The surface this minibinder covers is mostly β-strand, with a helical patch beside it, and it mixes acidic side chains with aromatic and aliphatic ones. It belongs to a bacterial VOC domain-containing protein.

Target sequence: MATDIDFGDELTIATQVADLDRAIAWYTEVLGSHLLFKIEEMGWAEVSSPVAKVAIGLSQVDKPKTTGLVPVWSVGDIDAARATLEAKNVRFDGETLTIPETVRLATFFDPDGNAWMLSQNLADPSASA

Starting binder, 70 residues: SKEEIFRRILAEALPKFLAIEEGAKEELRQRRRRGEITKEELARLKRRVSRGVGIKFLQFMKNLKEALNQ

A model of the two together, with the target as the first chain:
Amino acid sequence: MATDIDFGDELTIATQVADLDRAIAWYTEVLGSHLLFKIEEMGWAEVSSPVAKVAIGLSQVDKPKTTGLVPVWSVGDIDAARATLEAKNVRFDGETLTIPETVRLATFFDPDGNAWMLSQNLADPSASA
Amino acid sequence: SKEEIFRRILAEALPKFLAIEEGAKEELRQRRRRGEITKEELARLKRRVSRGVGIKFLQFMKNLKEALNQ
Repeated sequence: MATDIDFGDELTIATQVADLDRAIAWYTEVLGSHLLFKIEEMGWAEVSSPVAKVAIGLSQVDKPKTTGLVPVWSVGDIDAARATLEAKNVRFDGETLTIPETVRLATFFDPDGNAWMLSQNLADPSASA
Repeated sequence: SKEEIFRRILAEALPKFLAIEEGAKEELRQRRRRGEITKEELARLKRRVSRGVGIKFLQFMKNLKEALNQ
């Protein structure tokens, strides 16, 4: 029988960025992250995320590459969240998708092209803003 | 051989990565002494430092292997 994996309770989402200080500033000023630590000599920093035990890892590389992974953050009011981000010149991928009585979704990008998604649950009226 | 060169370069690089890791942990301990983080936060951040150093060392290994294979 395979044993259960004894995962810890923390997660790091590692992303690649062209300019470490620019990325730190973007995540702190735009997403409300705060710097957890920075290792200048290695081009590595971690900033907080909307989920307490999840950090966003920022790895400085010459030619950043993105992946097909798109992490999804829950929000109470996706229209308000999108408006806040657009006021800070955040680029979105098209219009907010609405699946009636189910969910609303919107994808945005950091300056290096790393994608993130916002999700609003429509199935629970108490979750609506 | 390319494998011998690879292993030699890694062996020389590892102590430097470990020294940087310790310096970063010392910076965290100073934040704790200044009351900026709790003891529990210090432990969490130290684990994150070690993980981050490991991630960057792995990236160094991959970049080195790619360069040696050109």

The binder meets the target with two helices. All structures here are computed, and the binding outcomes are drawn from them rather than measured. Each design is made from the best one so far, called the reference, and compared with it.

## Design 1

Could V53M/I55Y cost the binder some of its grip? No, the predicted grip tightens greatly. On the binder's second helix, Val53 touches target Met42, while the longer Met53 also reaches Ile39. Tyr55 keeps isoleucine's contact with target Trp44 and adds Ala14. Broader packing plausibly outweighs the hydrogen bond that binder Arg51 loses to target Thr12, though neither swap can be credited alone. This becomes the reference.

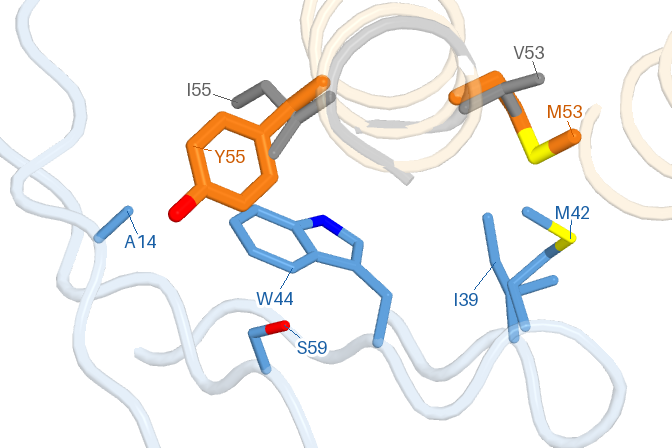
V53M/I55Y near target Ala14, Ile39, Met42 and Trp44, with old side chains gray, new ones orange and target residues blue. Dashes in these pictures mark polar contacts in a single prediction; the text goes by what most predictions agree on, which may be fewer bonds.

## Design 2

How is R47K expected to compare with the reference? It is likely comparable. Binder Arg47 forms a salt bridge with target Glu10, whereas lysine finds no lasting partner. Binder Arg48 picks up a bridge to Glu10, which may compensate. The swap is not kept.

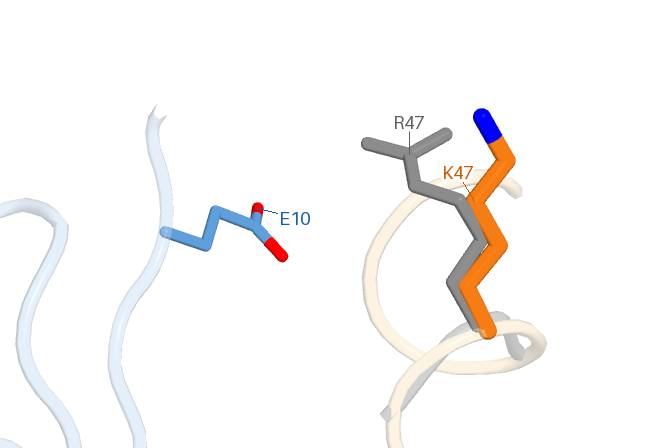
R47K beside target Glu10.

## Design 3

Is binding impaired by F17T/R48W? Yes, it is predicted to be. On the binder's first helix, Phe17 rests against target Met42, which threonine only grazes. Trp48 packs broadly and hydrogen-bonds to target Glu10, but gives up arginine's salt bridge to Glu46 and its hydrogen bonds to Thr12 and the target backbone. Either swap could be responsible.

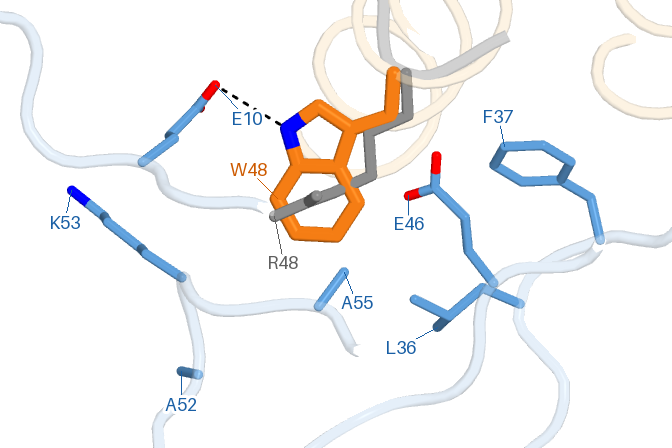
R48W among target Glu10, Leu36, Phe37, Glu46 and Lys53.

## Design 4

Does L28N/Y55L improve, impair or maintain binding? It likely impairs it, the prediction says. Leu55 still meets target Trp44 but lacks tyrosine's reach to Ala14. Binder position 28 only skims target Phe37 before and after, so the shorter side chain at 55 is the more visible suspect, though it is not tested alone.

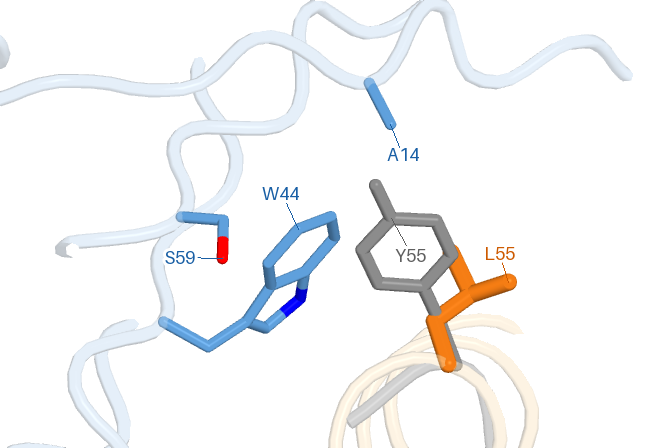
Y55L near target Ala14, Trp44 and Ser59.

## Design 5

Could A24G/R48D loosen the binder's hold? Yes, the predicted hold loosens sharply, and no reliable bound arrangement emerges. Aspartate would put a negative charge where binder Arg48 pairs with target Glu46. Glycine removes the methyl group that binder Ala24 sets against target Ile39, and it tends to destabilize helices. Both may contribute.

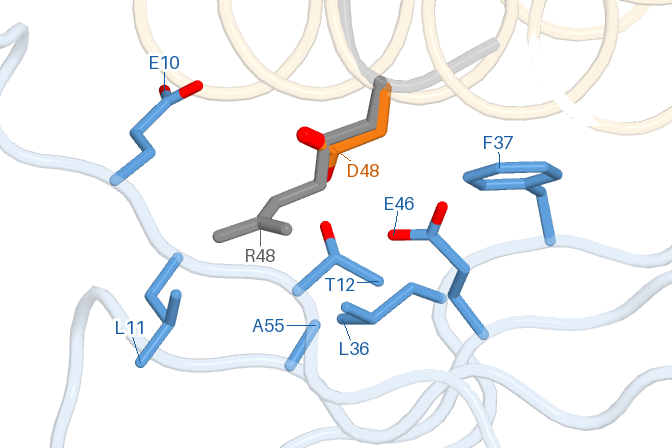
R48D laid onto the reference's pose, near target Glu10, Thr12, Phe37 and Glu46.

## Design 6

What is expected of F17P/R51M relative to the reference? Binding is likely impaired. Met51 touches target Thr12 but cannot replace arginine's salt bridge to Glu10. Pro17 still meets target Met42, yet binder Met53 loses both Ile39 and Met42, perhaps because proline distorts the first helix and disturbs nearby packing.

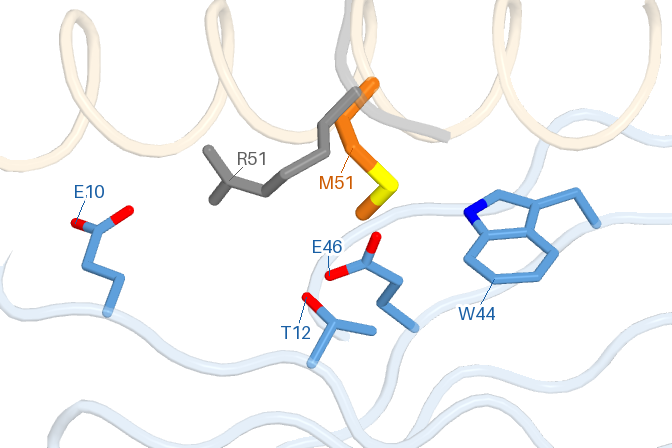
R51M near target Glu10, Thr12, Trp44 and Glu46.

## Design 7

Does binding suffer with F17A? Yes, in the prediction it does. Alanine loses the phenyl ring's contact with target Met42, and binder Met53 slips off target Ile39. This lone swap suggests that a large nonpolar side chain at 17 both covers the target's methionine and supports neighboring packing.

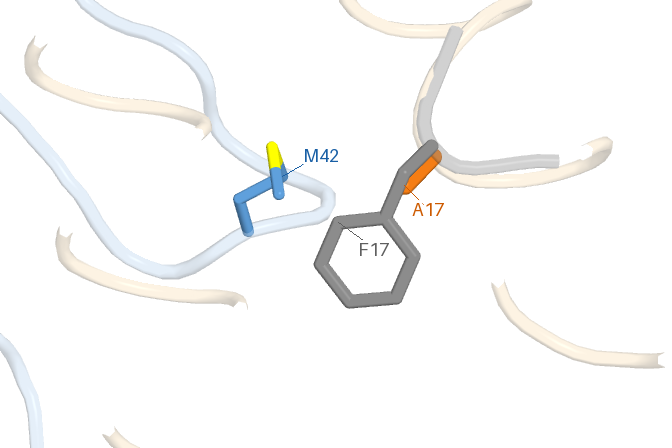
F17A beside target Met42.

## Design 8

Is R44E predicted to improve, impair or maintain binding? It likely improves it. Binder Arg44 packs against target Glu10, and glutamate puts a like charge near that same residue, which would ordinarily be unfavorable. Binder Arg51 gains packing against Glu10, but the contacts do not really explain the gain. The design becomes the reference, adding Glu44 to Met53 and Tyr55.

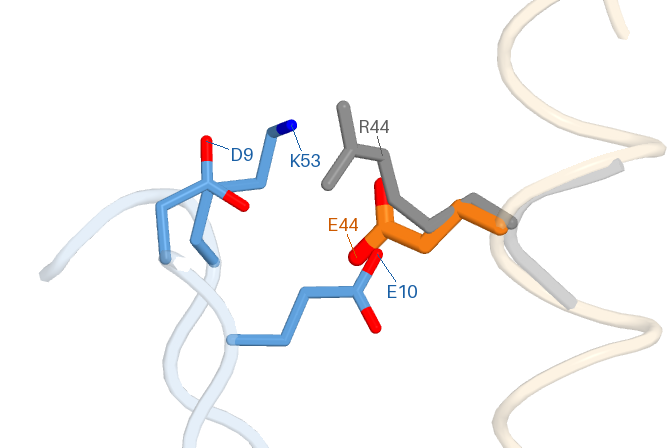
R44E near target Asp9, Glu10 and Lys53.

## Design 9

Could R51P/K56E cost the binder some grip? Yes, the modelled grip is far looser, and the binder cannot be placed with confidence. In the reference, Arg51 pairs with target Glu10, while Lys56 lies across target Met42 and Trp44 and hydrogen-bonds to Ser59. A proline within the second helix and a charge reversal could each upset this face.

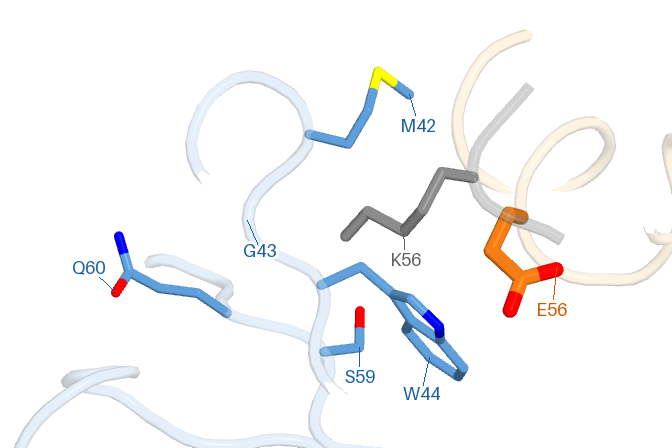
K56E laid onto the reference's pose, near target Met42, Trp44 and Ser59.

## Design 10

Where does A19K/Y55I stand against the reference? Its predicted binding is weaker. Binder position 19 makes no lasting contact as either residue. Returning to Ile55 keeps target Trp44 but gives up Ala14, and binder Gln59 loses its hydrogen bond to target Ser59. The lost reach echoes Leu55, again with a second swap present.

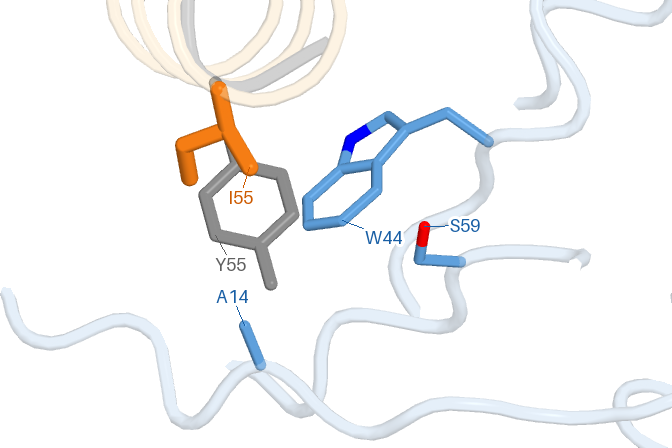
Y55I near target Ala14, Trp44 and Ser59.

## Design 11

Is binding impaired by A24L/F57M? Yes, computed binding is impaired. Leu24 touches target Ile39 as alanine does, and binder position 57 only brushes target Met42 either way. However, binder Ile20 loses its contact with Met42. Extra bulk at 24 or altered packing around 57 may shift the first helix.

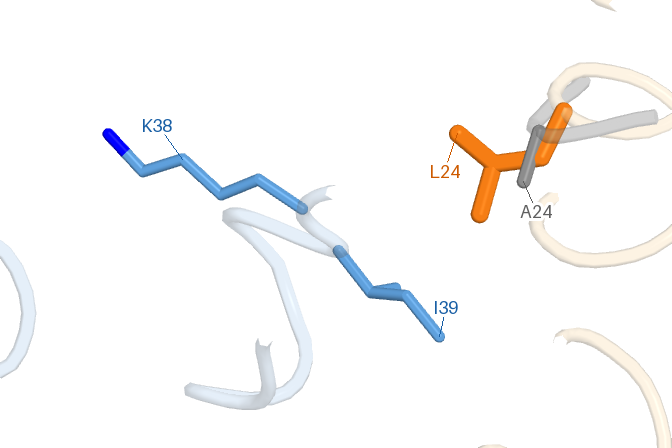
A24L beside target Lys38 and Ile39.

## Design 12

Should R48F be expected to improve, impair or maintain binding? It likely impairs it. Binder Arg48 forms a salt bridge with target Glu46 and hydrogen-bonds to Thr12 and the backbone of Leu11 and Lys53. Phenylalanine occupies the same site, against target Phe37, Glu46 and Ala55, but makes none of those bonds. With no other swap involved, the inference is that packing cannot replace this polar network.

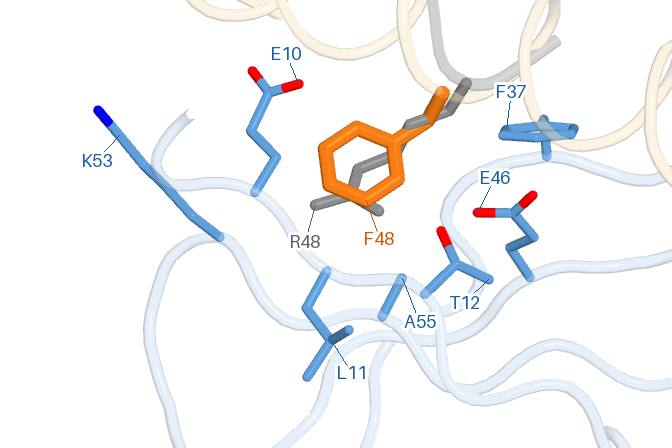
R48F among target Leu11, Thr12, Phe37, Glu46 and Lys53.

## Design 13

Could F17M/Y55K weaken the grip? No, the predicted grip stays about as before. Met17 still covers target Met42, and Lys55 spans target Ala14 and Trp44 as tyrosine does, although binder Gln59 loses its bond to target Ser59. Reach may matter more than an aromatic ring at both positions. The reference is unchanged.

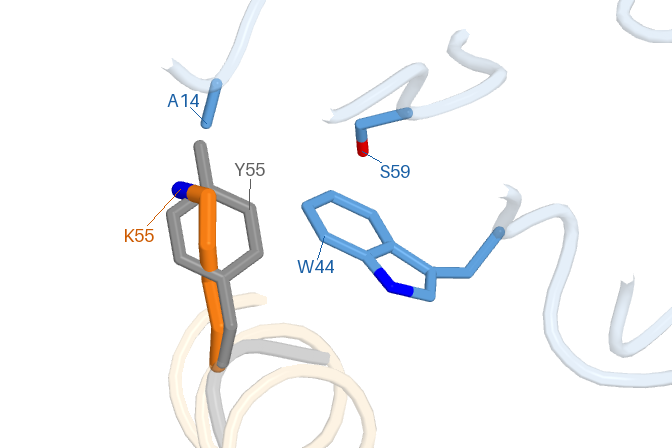
Y55K near target Ala14, Trp44 and Ser59.

## Design 14

How is R47I/R51W expected to bind relative to the reference? Likely less well. Both binder arginines form salt bridges with target Glu10. Ile47 has no steady partner, and Trp51 lies against target Thr12 and Trp44 instead. Binder Arg48 and Gln59 also lose hydrogen bonds, to the target's Leu11 backbone and Ser59 respectively. The new packing apparently fails to repay these polar losses.

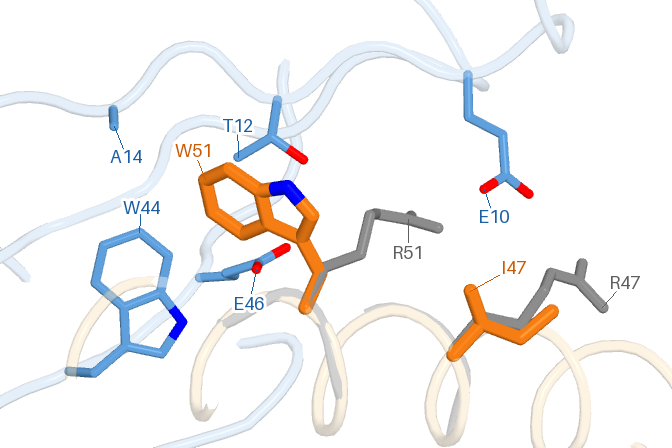
R47I/R51W near target Glu10, Thr12 and Trp44.

## Design 15

Does E44S/M53N impair binding? Yes, according to the prediction. Ser44 replaces the like-charge approach to target Glu10 with a hydrogen bond, though binder Arg51 stops packing there. Asn53 keeps target Met42 but loses Ile39. A short polar side chain plausibly suits that greasy patch poorly, but the two effects cannot be separated.

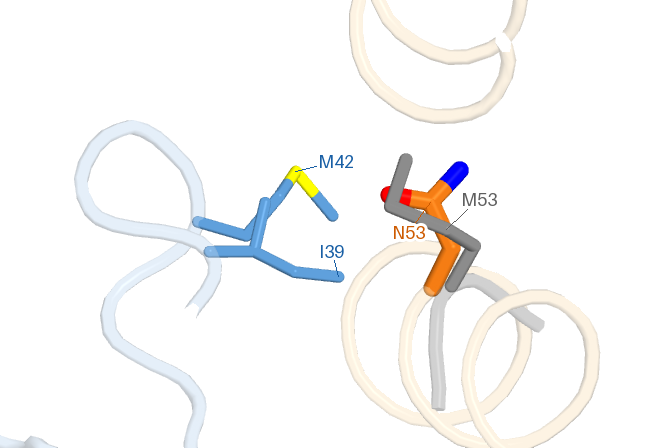
M53N beside target Ile39 and Met42.

## Design 16

Does R48E/R51F improve, impair or maintain predicted binding? It likely impairs it severely, leaving no trustworthy pose to inspect. The swaps remove the binder arginines that pair with target Glu46 and Glu10, and Glu48 would face an acidic site. As with Asp48, repulsion is a reasonable guess.

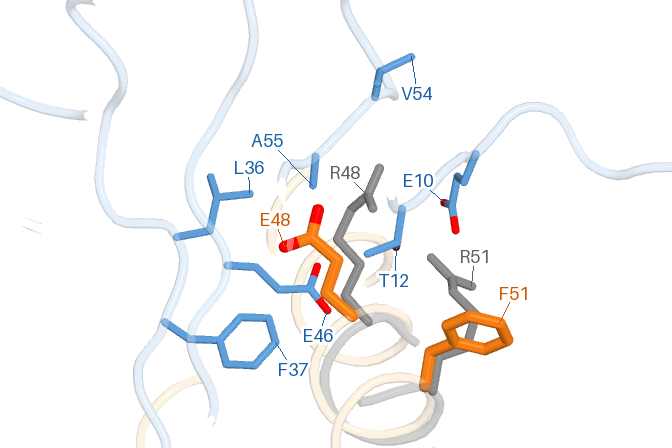
R48E/R51F laid onto the reference's pose, near target Glu10, Thr12, Phe37 and Glu46.

## Design 17

Could I20V cost the binder some of its hold? No, the modelled hold is much the same. Valine is a carbon smaller than isoleucine yet still packs against target Glu41 and Met42, so the trim seems tolerated. The reference keeps Ile20.

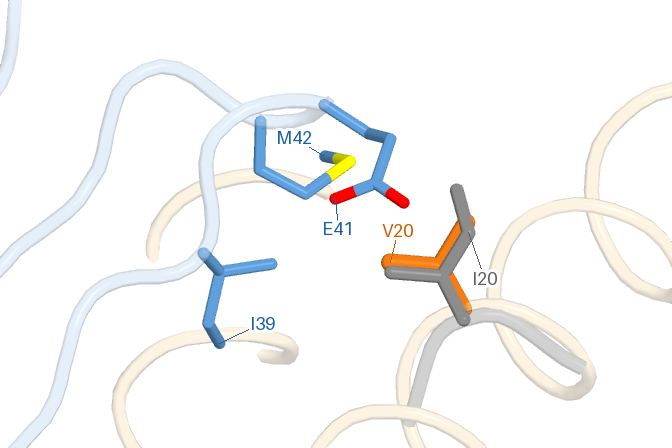
I20V near target Ile39, Glu41 and Met42.

## Design 18

What is the expected outcome of F6Y/E44Y? Binding is likely improved over the reference. Tyr44 removes the negative charge beside target Glu10 and packs against both Glu10 and Lys53, while binder Arg51 loses its packing on Glu10 but keeps the salt bridge. Binder position 6 has no lasting target contact either way, which points toward 44 without proving it. Both swaps enter the reference.

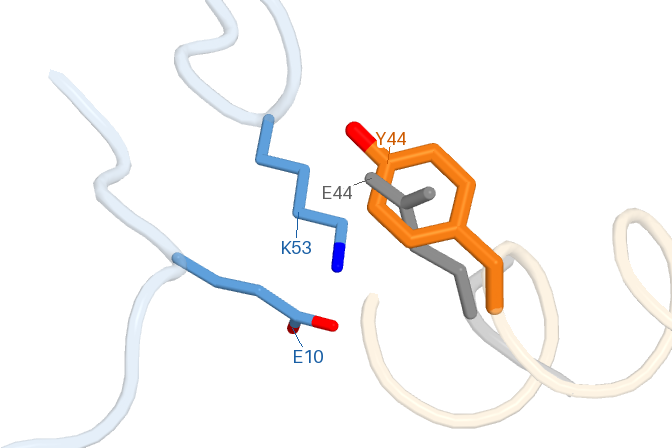
E44Y beside target Glu10 and Lys53.

## Design 19

Is binding impaired by K56V? Yes, it is predicted to weaken. Valine retains packing against target Met42 and Trp44 but cannot make lysine's hydrogen bond to Ser59. Binder position 56 seems to benefit from a long side chain with a polar tip.

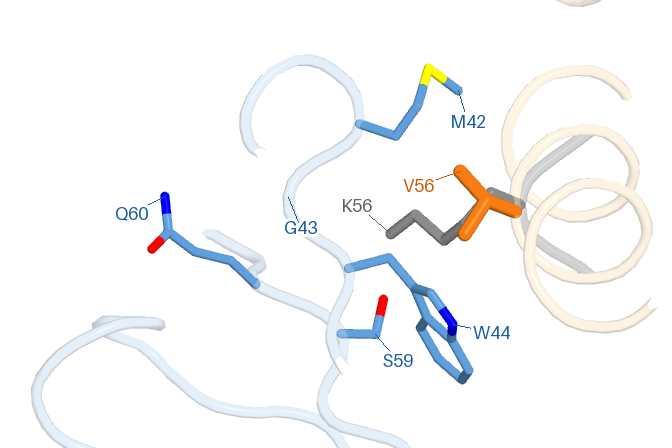
K56V near target Met42, Trp44 and Ser59.

## What does this target want from a binder?

The best overall is design 18, which carries F6Y/E44Y/V53M/I55Y. It has a confidently modelled interface and is predicted to bind far better than the start.

Final sequence: SKEEIYRRILAEALPKFLAIEEGAKEELRQRRRRGEITKEELAYLKRRVSRGMGYKFLQFMKNLKEALNQ

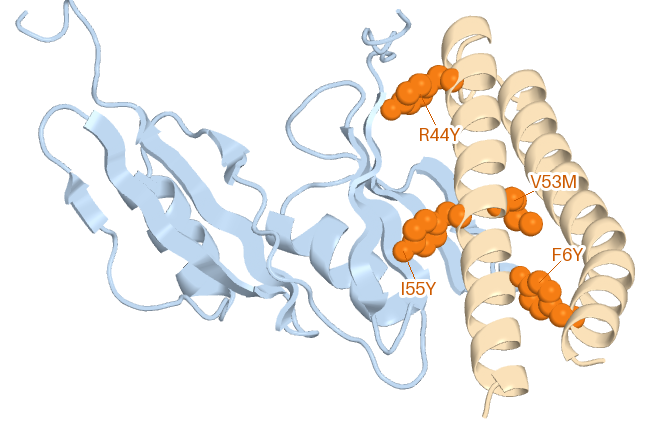
The whole final complex, with the target pale blue, the binder pale orange and the side chains changed by F6Y/E44Y/V53M/I55Y as orange spheres.

On the acidic part of the strands, the predictions favor binder Arg48, which engages target Glu46, Thr12 and the backbone, along with Arg51 facing target Glu10. Binder Arg47 also pairs with Glu10, though lysine is tolerated. More positive charge is not always better: at binder position 44, glutamate outperforms arginine, and the best design has tyrosine.

Around target Ile39 and Met42, the predictions favor nonpolar cover from the binder: phenylalanine or perhaps methionine at 17, isoleucine or valine at 20, alanine at 24 and methionine at 53. Over target Trp44, they favor a side chain at 55 long enough to reach Ala14, such as tyrosine or lysine, and Lys56 bonded to target Ser59.

They argue against shrinking binder positions 17 or 56 and against trading Arg48 for an aromatic ring. Acidic residues at 48 or 56, prolines in the helices and shorter side chains at 53 or 55 also look best avoided, although that evidence comes from paired swaps.